Designing a minibinder against Christensenella GcvH

Our target was GcvH from Christensenella, the protein that carries the lipoyl group in the glycine cleavage system.

Target sequence: MNAPENLRYTQTHEWIAFTQDGKAKIGITDYAQQVLGDVVYVSLPHSGEEYKKGDIFADVESVKTEAEIYMPMDGKILTANMALVEQPQRVNEDAYGSWLVEVRGLKDEGLLGAAEYEKFVEALSTNG

The site spanned strands and loops. On the target's strands sat V40, Y41, S43, S62 and the acidic D59, E61, E66 and E68, while its loops supplied D38, V39, I56, V63, K64 and T65. We began with a 64-residue binder that met this surface with two helices.

Starting binder: NFLRQLPVPEYAAIEDPTKDFLRDAIKEAEENGLTEAAERIKAIFEEVRKEFVDYLLEKRAAAQ

Computed backbone of the complex, before any changes:
Amino acid sequence: MNAPENLRYTQTHEWIAFTQDGKAKIGITDYAQQVLGDVVYVSLPHSGEEYKKGDIFADVESVKTEAEIYMPMDGKILTANMALVEQPQRVNEDAYGSWLVEVRGLKDEGLLGAAEYEKFVEALSTNG
Amino acid sequence: NFLRQLPVPEYAAIEDPTKDFLRDAIKEAEENGLTEAAERIKAIFEEVRKEFVDYLLEKRAAAQ
Repeated sequence: MNAPENLRYTQTHEWIAFTQDGKAKIGITDYAQQVLGDVVYVSLPHSGEEYKKGDIFADVESVKTEAEIYMPMDGKILTANMALVEQPQRVNEDAYGSWLVEVRGLKDEGLLGAAEYEKFVEALSTNG
Repeated sequence: NFLRQLPVPEYAAIEDPTKDFLRDAIKEAEENGLTEAAERIKAIFEEVRKEFVDYLLEKRAAAQ
């Protein structure tokens, strides 16, 4: 596992990239895309929609299953990455470059760093 | 199949609420102890999902 050190993570396998002006991008981790397999569709929210922590804000459809994607904390959707709707396999090809949404309102609090996330993922295999 | 004639966004706009309906039906059947009905509805859900996946794979292949 090579989780980027500059990102933050959740136990439901979302990554968060905090950018400028109170904005952040959210996607799914490389581990998540490996578990899902071949991604064939992403269902993304509309700009302006507001979500609470734990709400499902997106869905990812793969050949094997469907995954619901959870909002890591209260936030407002600024932009959905419509390029992923056109080429959903980009999630498999480059998980950390394939942001789903850009949001406002997220804070770098209560999130996992890369090392903590990698330990969490390793523990899933051991407790298996 | 009528749905396979639709562009992806329009098929998805039908498929998403159909899956939501089926999930709600599964939950209601389970809450009422209707185990066999719940299993049949789960099978229908999986068929709906697989049809959408097959359609998406066909659209991806045609776009190359």

Every structure and outcome you will meet here was computed, and none was measured in a lab. A script chose the mutations, applying them each time to the best design so far, the incumbent. Mutated positions always belong to the binder.

1. We started with A12→S and E15→Y in helix 1, and K50→E in helix 2. A12 had rested against target Y41, E15 had sat near the like charge of target E61, and K50 had no lasting contact. Carrying these mutations, the binder was predicted to interact more strongly than the starting design, and it became the incumbent. S12 stayed against Y41, while Y15 touched Y41 and E61 and hydrogen-bonded to the latter. Binder D16 also picked up Y41, and binder K19 traded a salt bridge with target E66 for one with D59. Replacing repulsion with a hydrogen bond plausibly helped, though no mutation was tested alone.

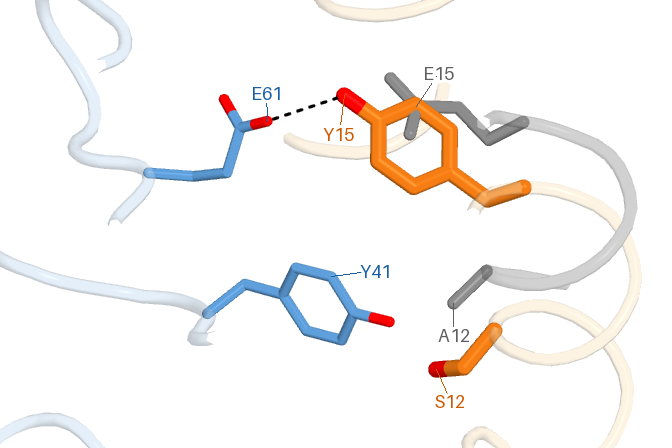
E15→Y and A12→S beside target Y41 and E61, with old side chains gray, new ones orange and target residues blue. Each close-up shows one of several predicted models, with close polar atoms joined by dashes; the discussion ignores those that don't recur across predictions.

2. Next came S12→V, R49→T and R60→N. S12 had touched target Y41. In helix 2, R49 had paired with target E61 and hydrogen-bonded to the backbone around V63, and R60 had paired with target D38. If these were introduced, the prediction said, binding would weaken sharply, so the incumbent stayed. The binder could not be placed reliably. Losing two arginines opposite an acidic surface was a likely cause, but we could not apportion the blame.

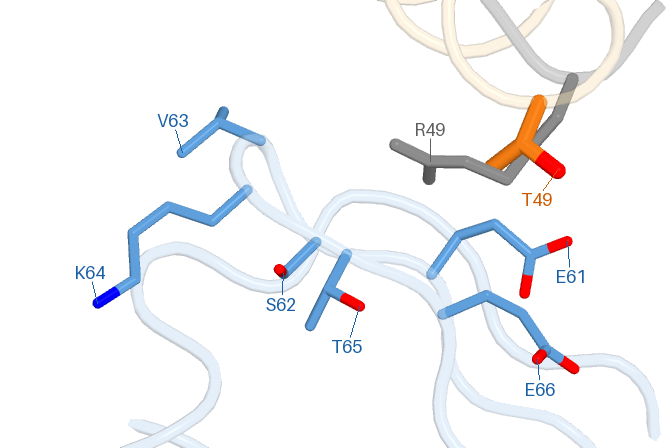
R49→T with target E61 and the stretch from S62 to E66.

3. Then we had K19→R, in helix 1, where the lysine had lain against target D59 in a salt bridge. The mutation left the binder's predicted hold tighter, and this design took over as incumbent. R19 kept D59 and added a hydrogen bond to target S43. Arginine spreads its charge over a broad group with several donors, which probably let it serve both partners.

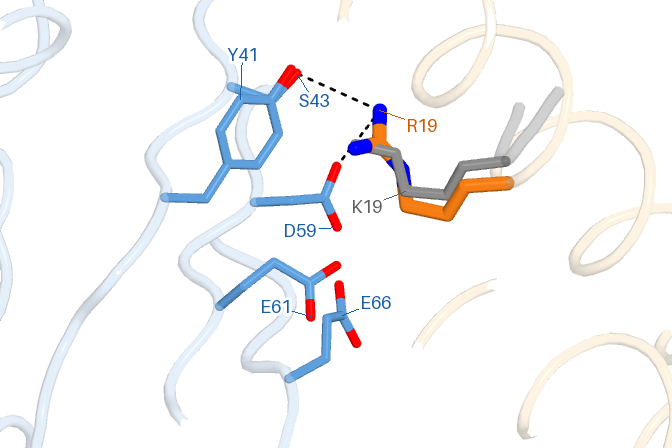
K19→R among target Y41, S43, D59, E61 and E66.

4. This design combined R19→Q with F52→L and L57→V in helix 2. R19 had engaged target S43 and D59, F52 had leaned on target Y41, and L57 on target V63. For this variant, we expected binding far weaker than the incumbent's, and it was dropped. No dependable pose emerged. A charge had gone and two hydrophobic side chains had shrunk, and any of those might have mattered.

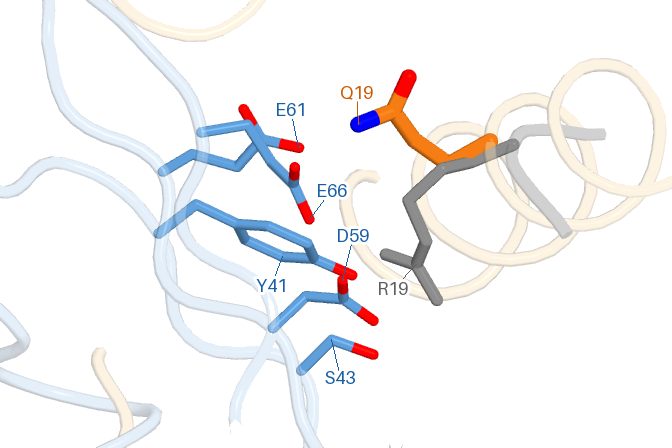
R19→Q, laid onto the earlier design's pose, near target S43, D59 and E61.

5. Here the mutations were S12→K, D16→E and L56→A. All three original residues had touched target Y41. D16, in helix 1, had hydrogen-bonded to it and to S43, and L56, in helix 2, had also covered target V40. With these made, recognition was predicted to deteriorate greatly, and the incumbent remained. K12 and E16 preserved their predecessors' contacts, but A56 reached only V40. Uncovering Y41 was one possible explanation, although the longer side chains at 12 and 16 might also have fitted poorly.

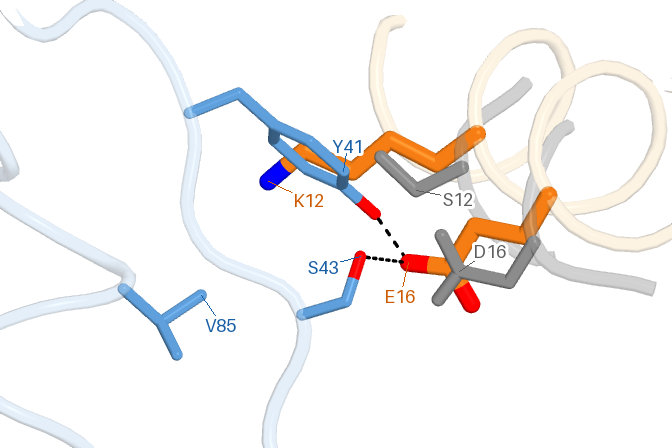
D16→E and S12→K with target Y41, S43 and V85.

6. Now consider D20→E, R49→K and F52→Y. D20, in helix 1, had sat near the like charge of target D59. R49 had held target E61 and the backbone from S62 to T65, and F52 had met Y41. The computed binding outlook was strongly negative, so nothing carried forward. The binder's position was too uncertain to read contacts from. All three substitutions looked conservative, but lysine cannot reproduce arginine's fan of hydrogen bonds, which may have contributed.

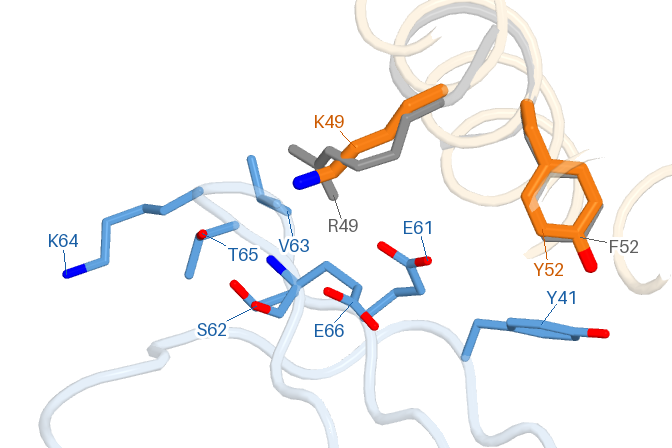
R49→K and F52→Y, laid onto the earlier design's pose, with target Y41 and E61 through E66.

7. We moved to Y15→L, R23→A and F52→H. Y15 had touched target Y41 and E61, and F52 had touched Y41. R23, in helix 1, had lain against target I56 and formed salt bridges with D59, E66 and E68. Carrying these mutations, the binder formed a much weaker modelled interaction, and we kept the incumbent. There was no trustworthy pose. Both aromatic neighbours of Y41 had changed along with the arginine, so the cause remained open.

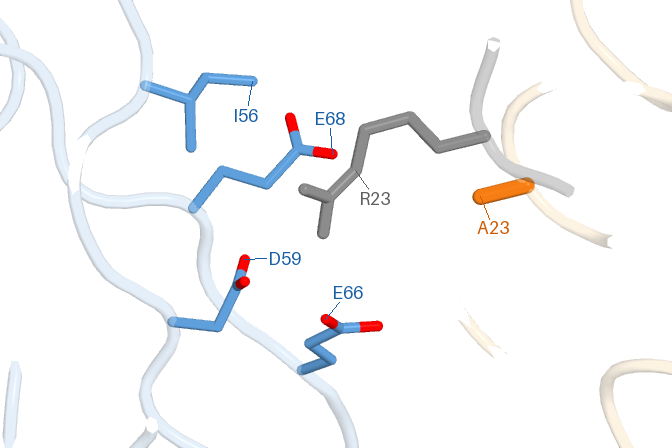
R23→A opposite target I56, D59, E66 and E68.

8. R60→Y altered the residue late in helix 2 that had paired with target D38. If this mutation was introduced, binding was expected to weaken, so the incumbent stood. Y60 lay against target V40 and hydrogen-bonded to its backbone, but the salt bridge was gone. The new contacts apparently did not repay the lost charge pairing.

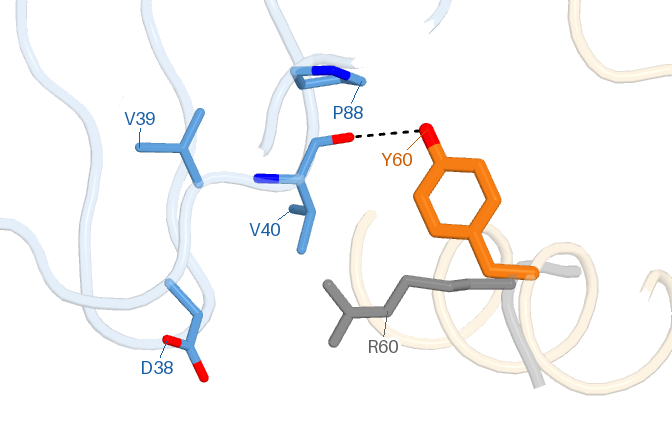
R60→Y near target D38, V39, V40 and P88.

9. R23→L took us back to the arginine facing target I56, D59, E66 and E68. It left the predicted hold about as it was, and the incumbent was retained. L23 touched only E68. However, binder K27 now formed a salt bridge with E68, and binder R19 and F45 moved against E66. Neighbours seemed to compensate, a reminder that a well-connected residue can still be replaceable.

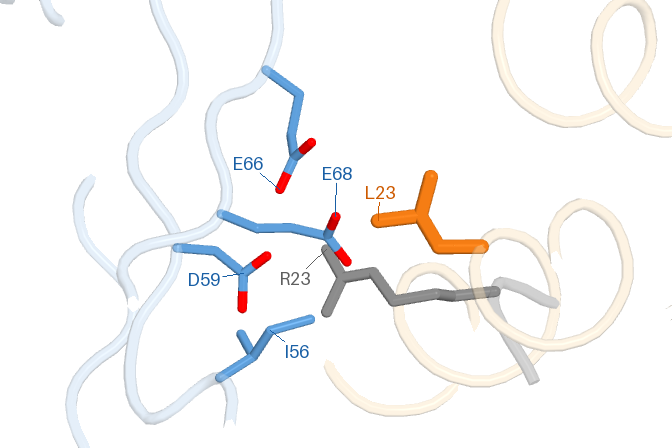
R23→L facing target I56, D59, E66 and E68.

10. With F52→A, we looked at the ring that had rested on target Y41. For this variant, we expected much weaker binding than the incumbent's, and it was set aside. A52 made no steady contact with the target. Binder S12 gained a hydrogen bond to Y41 and binder V53 reached target V63, but these evidently could not replace a broad aromatic surface.

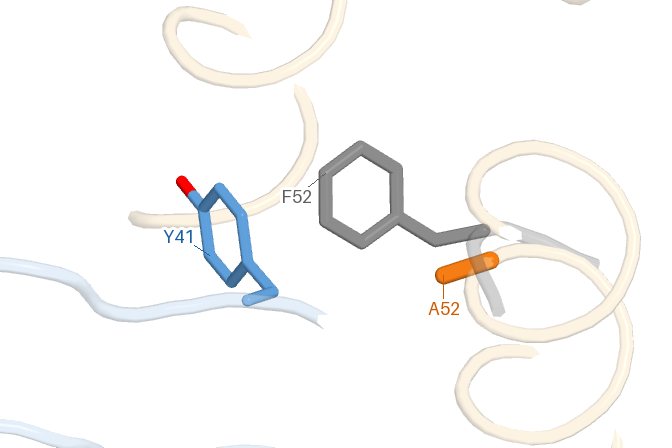
F52→A beside target Y41.

11. R19→M replaced the residue that had linked target S43 and D59. With that change, recognition was predicted to deteriorate sharply, and the incumbent stayed. No reliable arrangement of the complex was found. Methionine is long and flexible but has no charge or hydrogen-bond donor in its side chain, so length alone seemed insufficient.

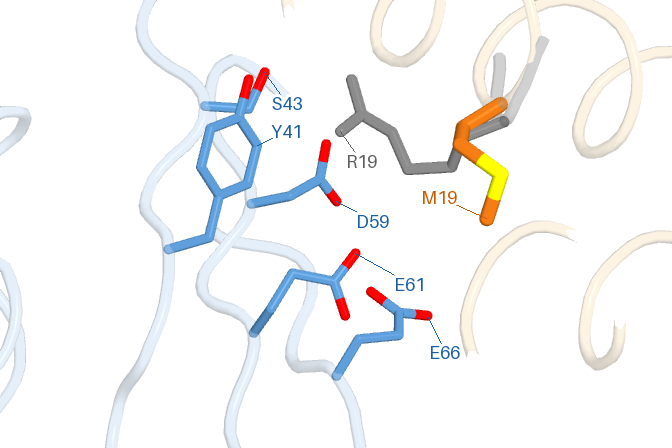
R19→M with target Y41, S43, D59, E61 and E66.

12. D16→F changed the aspartate that had hydrogen-bonded to target Y41 and S43. The computed outlook for binding was very poor, and the incumbent remained. F16 still touched Y41, but both hydrogen bonds vanished, and binder Y15 lost its contact with Y41. A bulky ring probably disturbed a spot suited to a small polar acceptor.

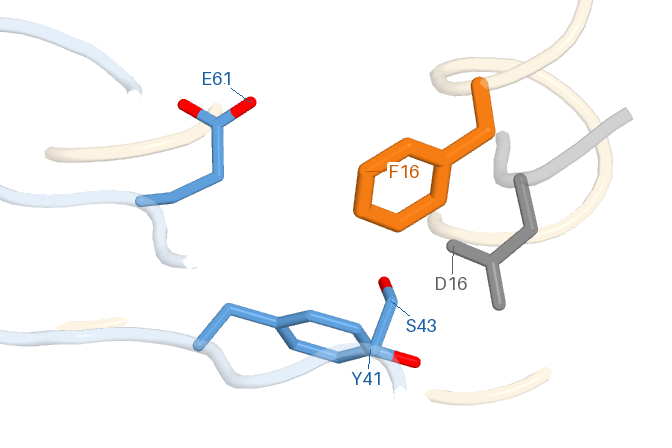
D16→F next to target Y41, S43 and E61.

13. L56→V shortened the side chain that had spanned target V40 and Y41. Carrying it, the binder made a far weaker predicted interaction, so we did not keep it. V56 touched only V40, and binder R60 lost its salt bridge with target D38. As with alanine in design 5, the smaller residue missed Y41, suggesting that leucine's reach mattered.

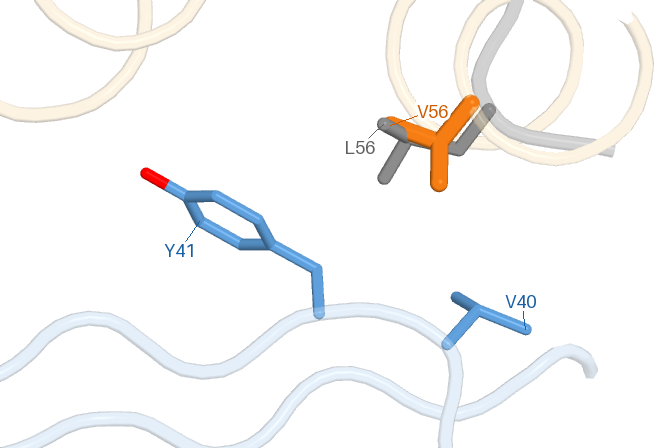
L56→V against target V40 and Y41.

14. R19→L again concerned the partner of target S43 and D59. If leucine was introduced, binding was predicted to weaken greatly, and the incumbent held. The binder had no convincing placement. Lysine had been workable here and arginine better, whereas every design with a neutral residue fared badly, which pointed to a need for positive charge.

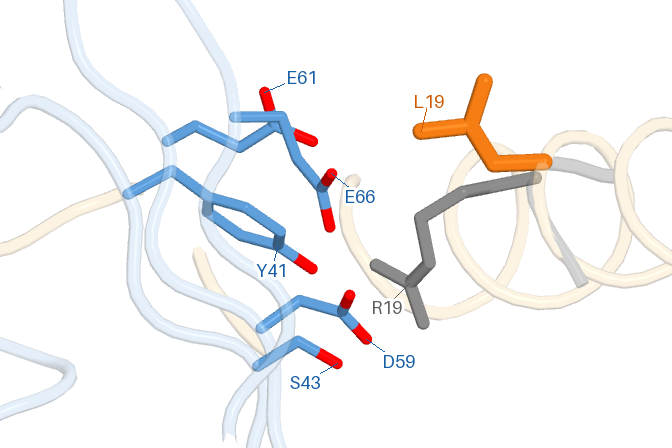
R19→L, laid onto the earlier design's pose, near target S43, D59 and E61.

15. F52→Y, this time alone, added a hydroxyl to the ring beside target Y41. It left the modelled hold looser, and the incumbent was unchanged. Y52 still lay against Y41, so the contacts did not explain the decline; perhaps the hydroxyl was awkward to accommodate. The loss was smaller than in design 6, implying that D20→E, R49→K or both had added to the damage there.

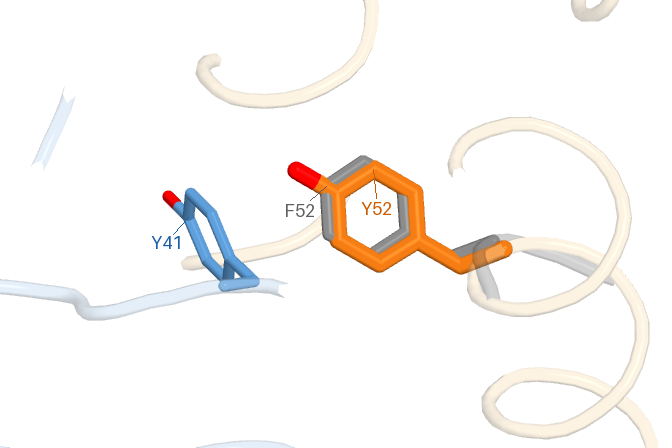
F52→Y alongside target Y41.

16. Then came R23→N, F52→L and L57→I. R23 had faced target I56 and the acidic cluster, F52 had met Y41, and L57 had met V63. For this variant, we expected binding far below the incumbent's, and it went no further. Its pose could not be settled. Since position 23 had tolerated leucine and every replacement of F52 had come with a loss, F52→L was a reasonable suspect, though it was never isolated.

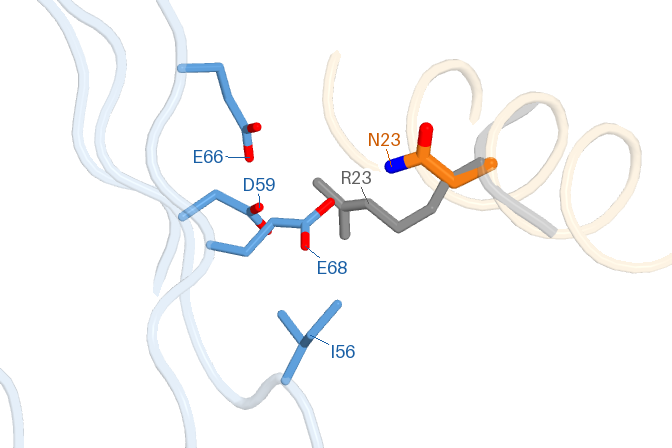
R23→N, laid onto the earlier design's pose, with target I56, D59, E66 and E68.

17. F45→K changed a helix 2 residue that had made no consistent contact with the target. With this mutation, recognition was predicted to improve, and we had a new incumbent. K45 formed a salt bridge with target E66, while binder R49 gave up its hydrogen bond to the backbone of target T65. The gain likely came from putting a positive charge within reach of the acidic patch.

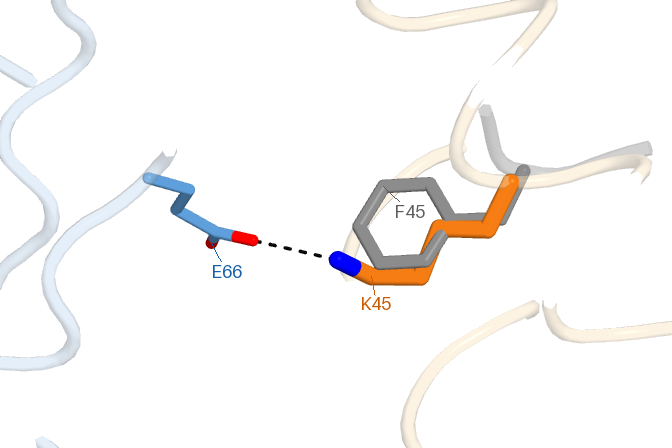
F45→K near target E66.

18. V53→A trimmed a helix 2 residue that had sat against target V40. The computed binding outlook was roughly neutral, so the incumbent stayed. A53 only grazed target V40, S62 and V63. Binder L57 took up contact with V40, and binder R19 paired with target E61 as R49 let it go. Those rearrangements may have absorbed the loss.

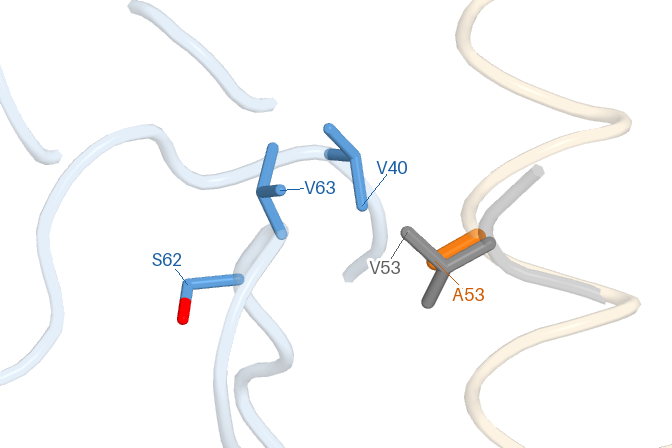
V53→A by target V40, S62 and V63.

The best overall was design 17, carrying A12→S, E15→Y, K19→R, F45→K and K50→E. It had a confidently modelled interface and was predicted to bind far better than the starting design.

Final binder: NFLRQLPVPEYSAIYDPTRDFLRDAIKEAEENGLTEAAERIKAIKEEVREEFVDYLLEKRAAAQ

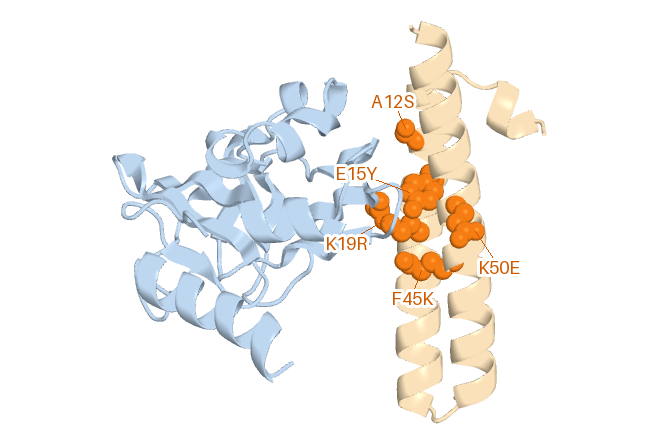
The whole final complex, with the target pale blue, the binder pale orange and side chains that differ from the start as orange spheres.

So what did this target want? The predictions favored close cover for target Y41, with phenylalanine at binder position 52 and leucine at 56, the latter also reaching V40. They favored a small hydrogen-bond acceptor, aspartate, at 16, and tyrosine at 15 as part of a combined change.

Facing the acidic residues, they favored positive charge: arginine at 19 for D59 and S43, lysine at 45 for E66, and arginine at 60 for D38. Binder R49 also looked worth keeping for E61 and the nearby backbone, although it was never changed alone. Positions 23 and 53 were more forgiving, accepting leucine and alanine respectively. What the predictions argued against was neutralizing 19 or 60, putting a bulky ring at 16, shortening 56, or replacing the phenylalanine at 52, even with tyrosine.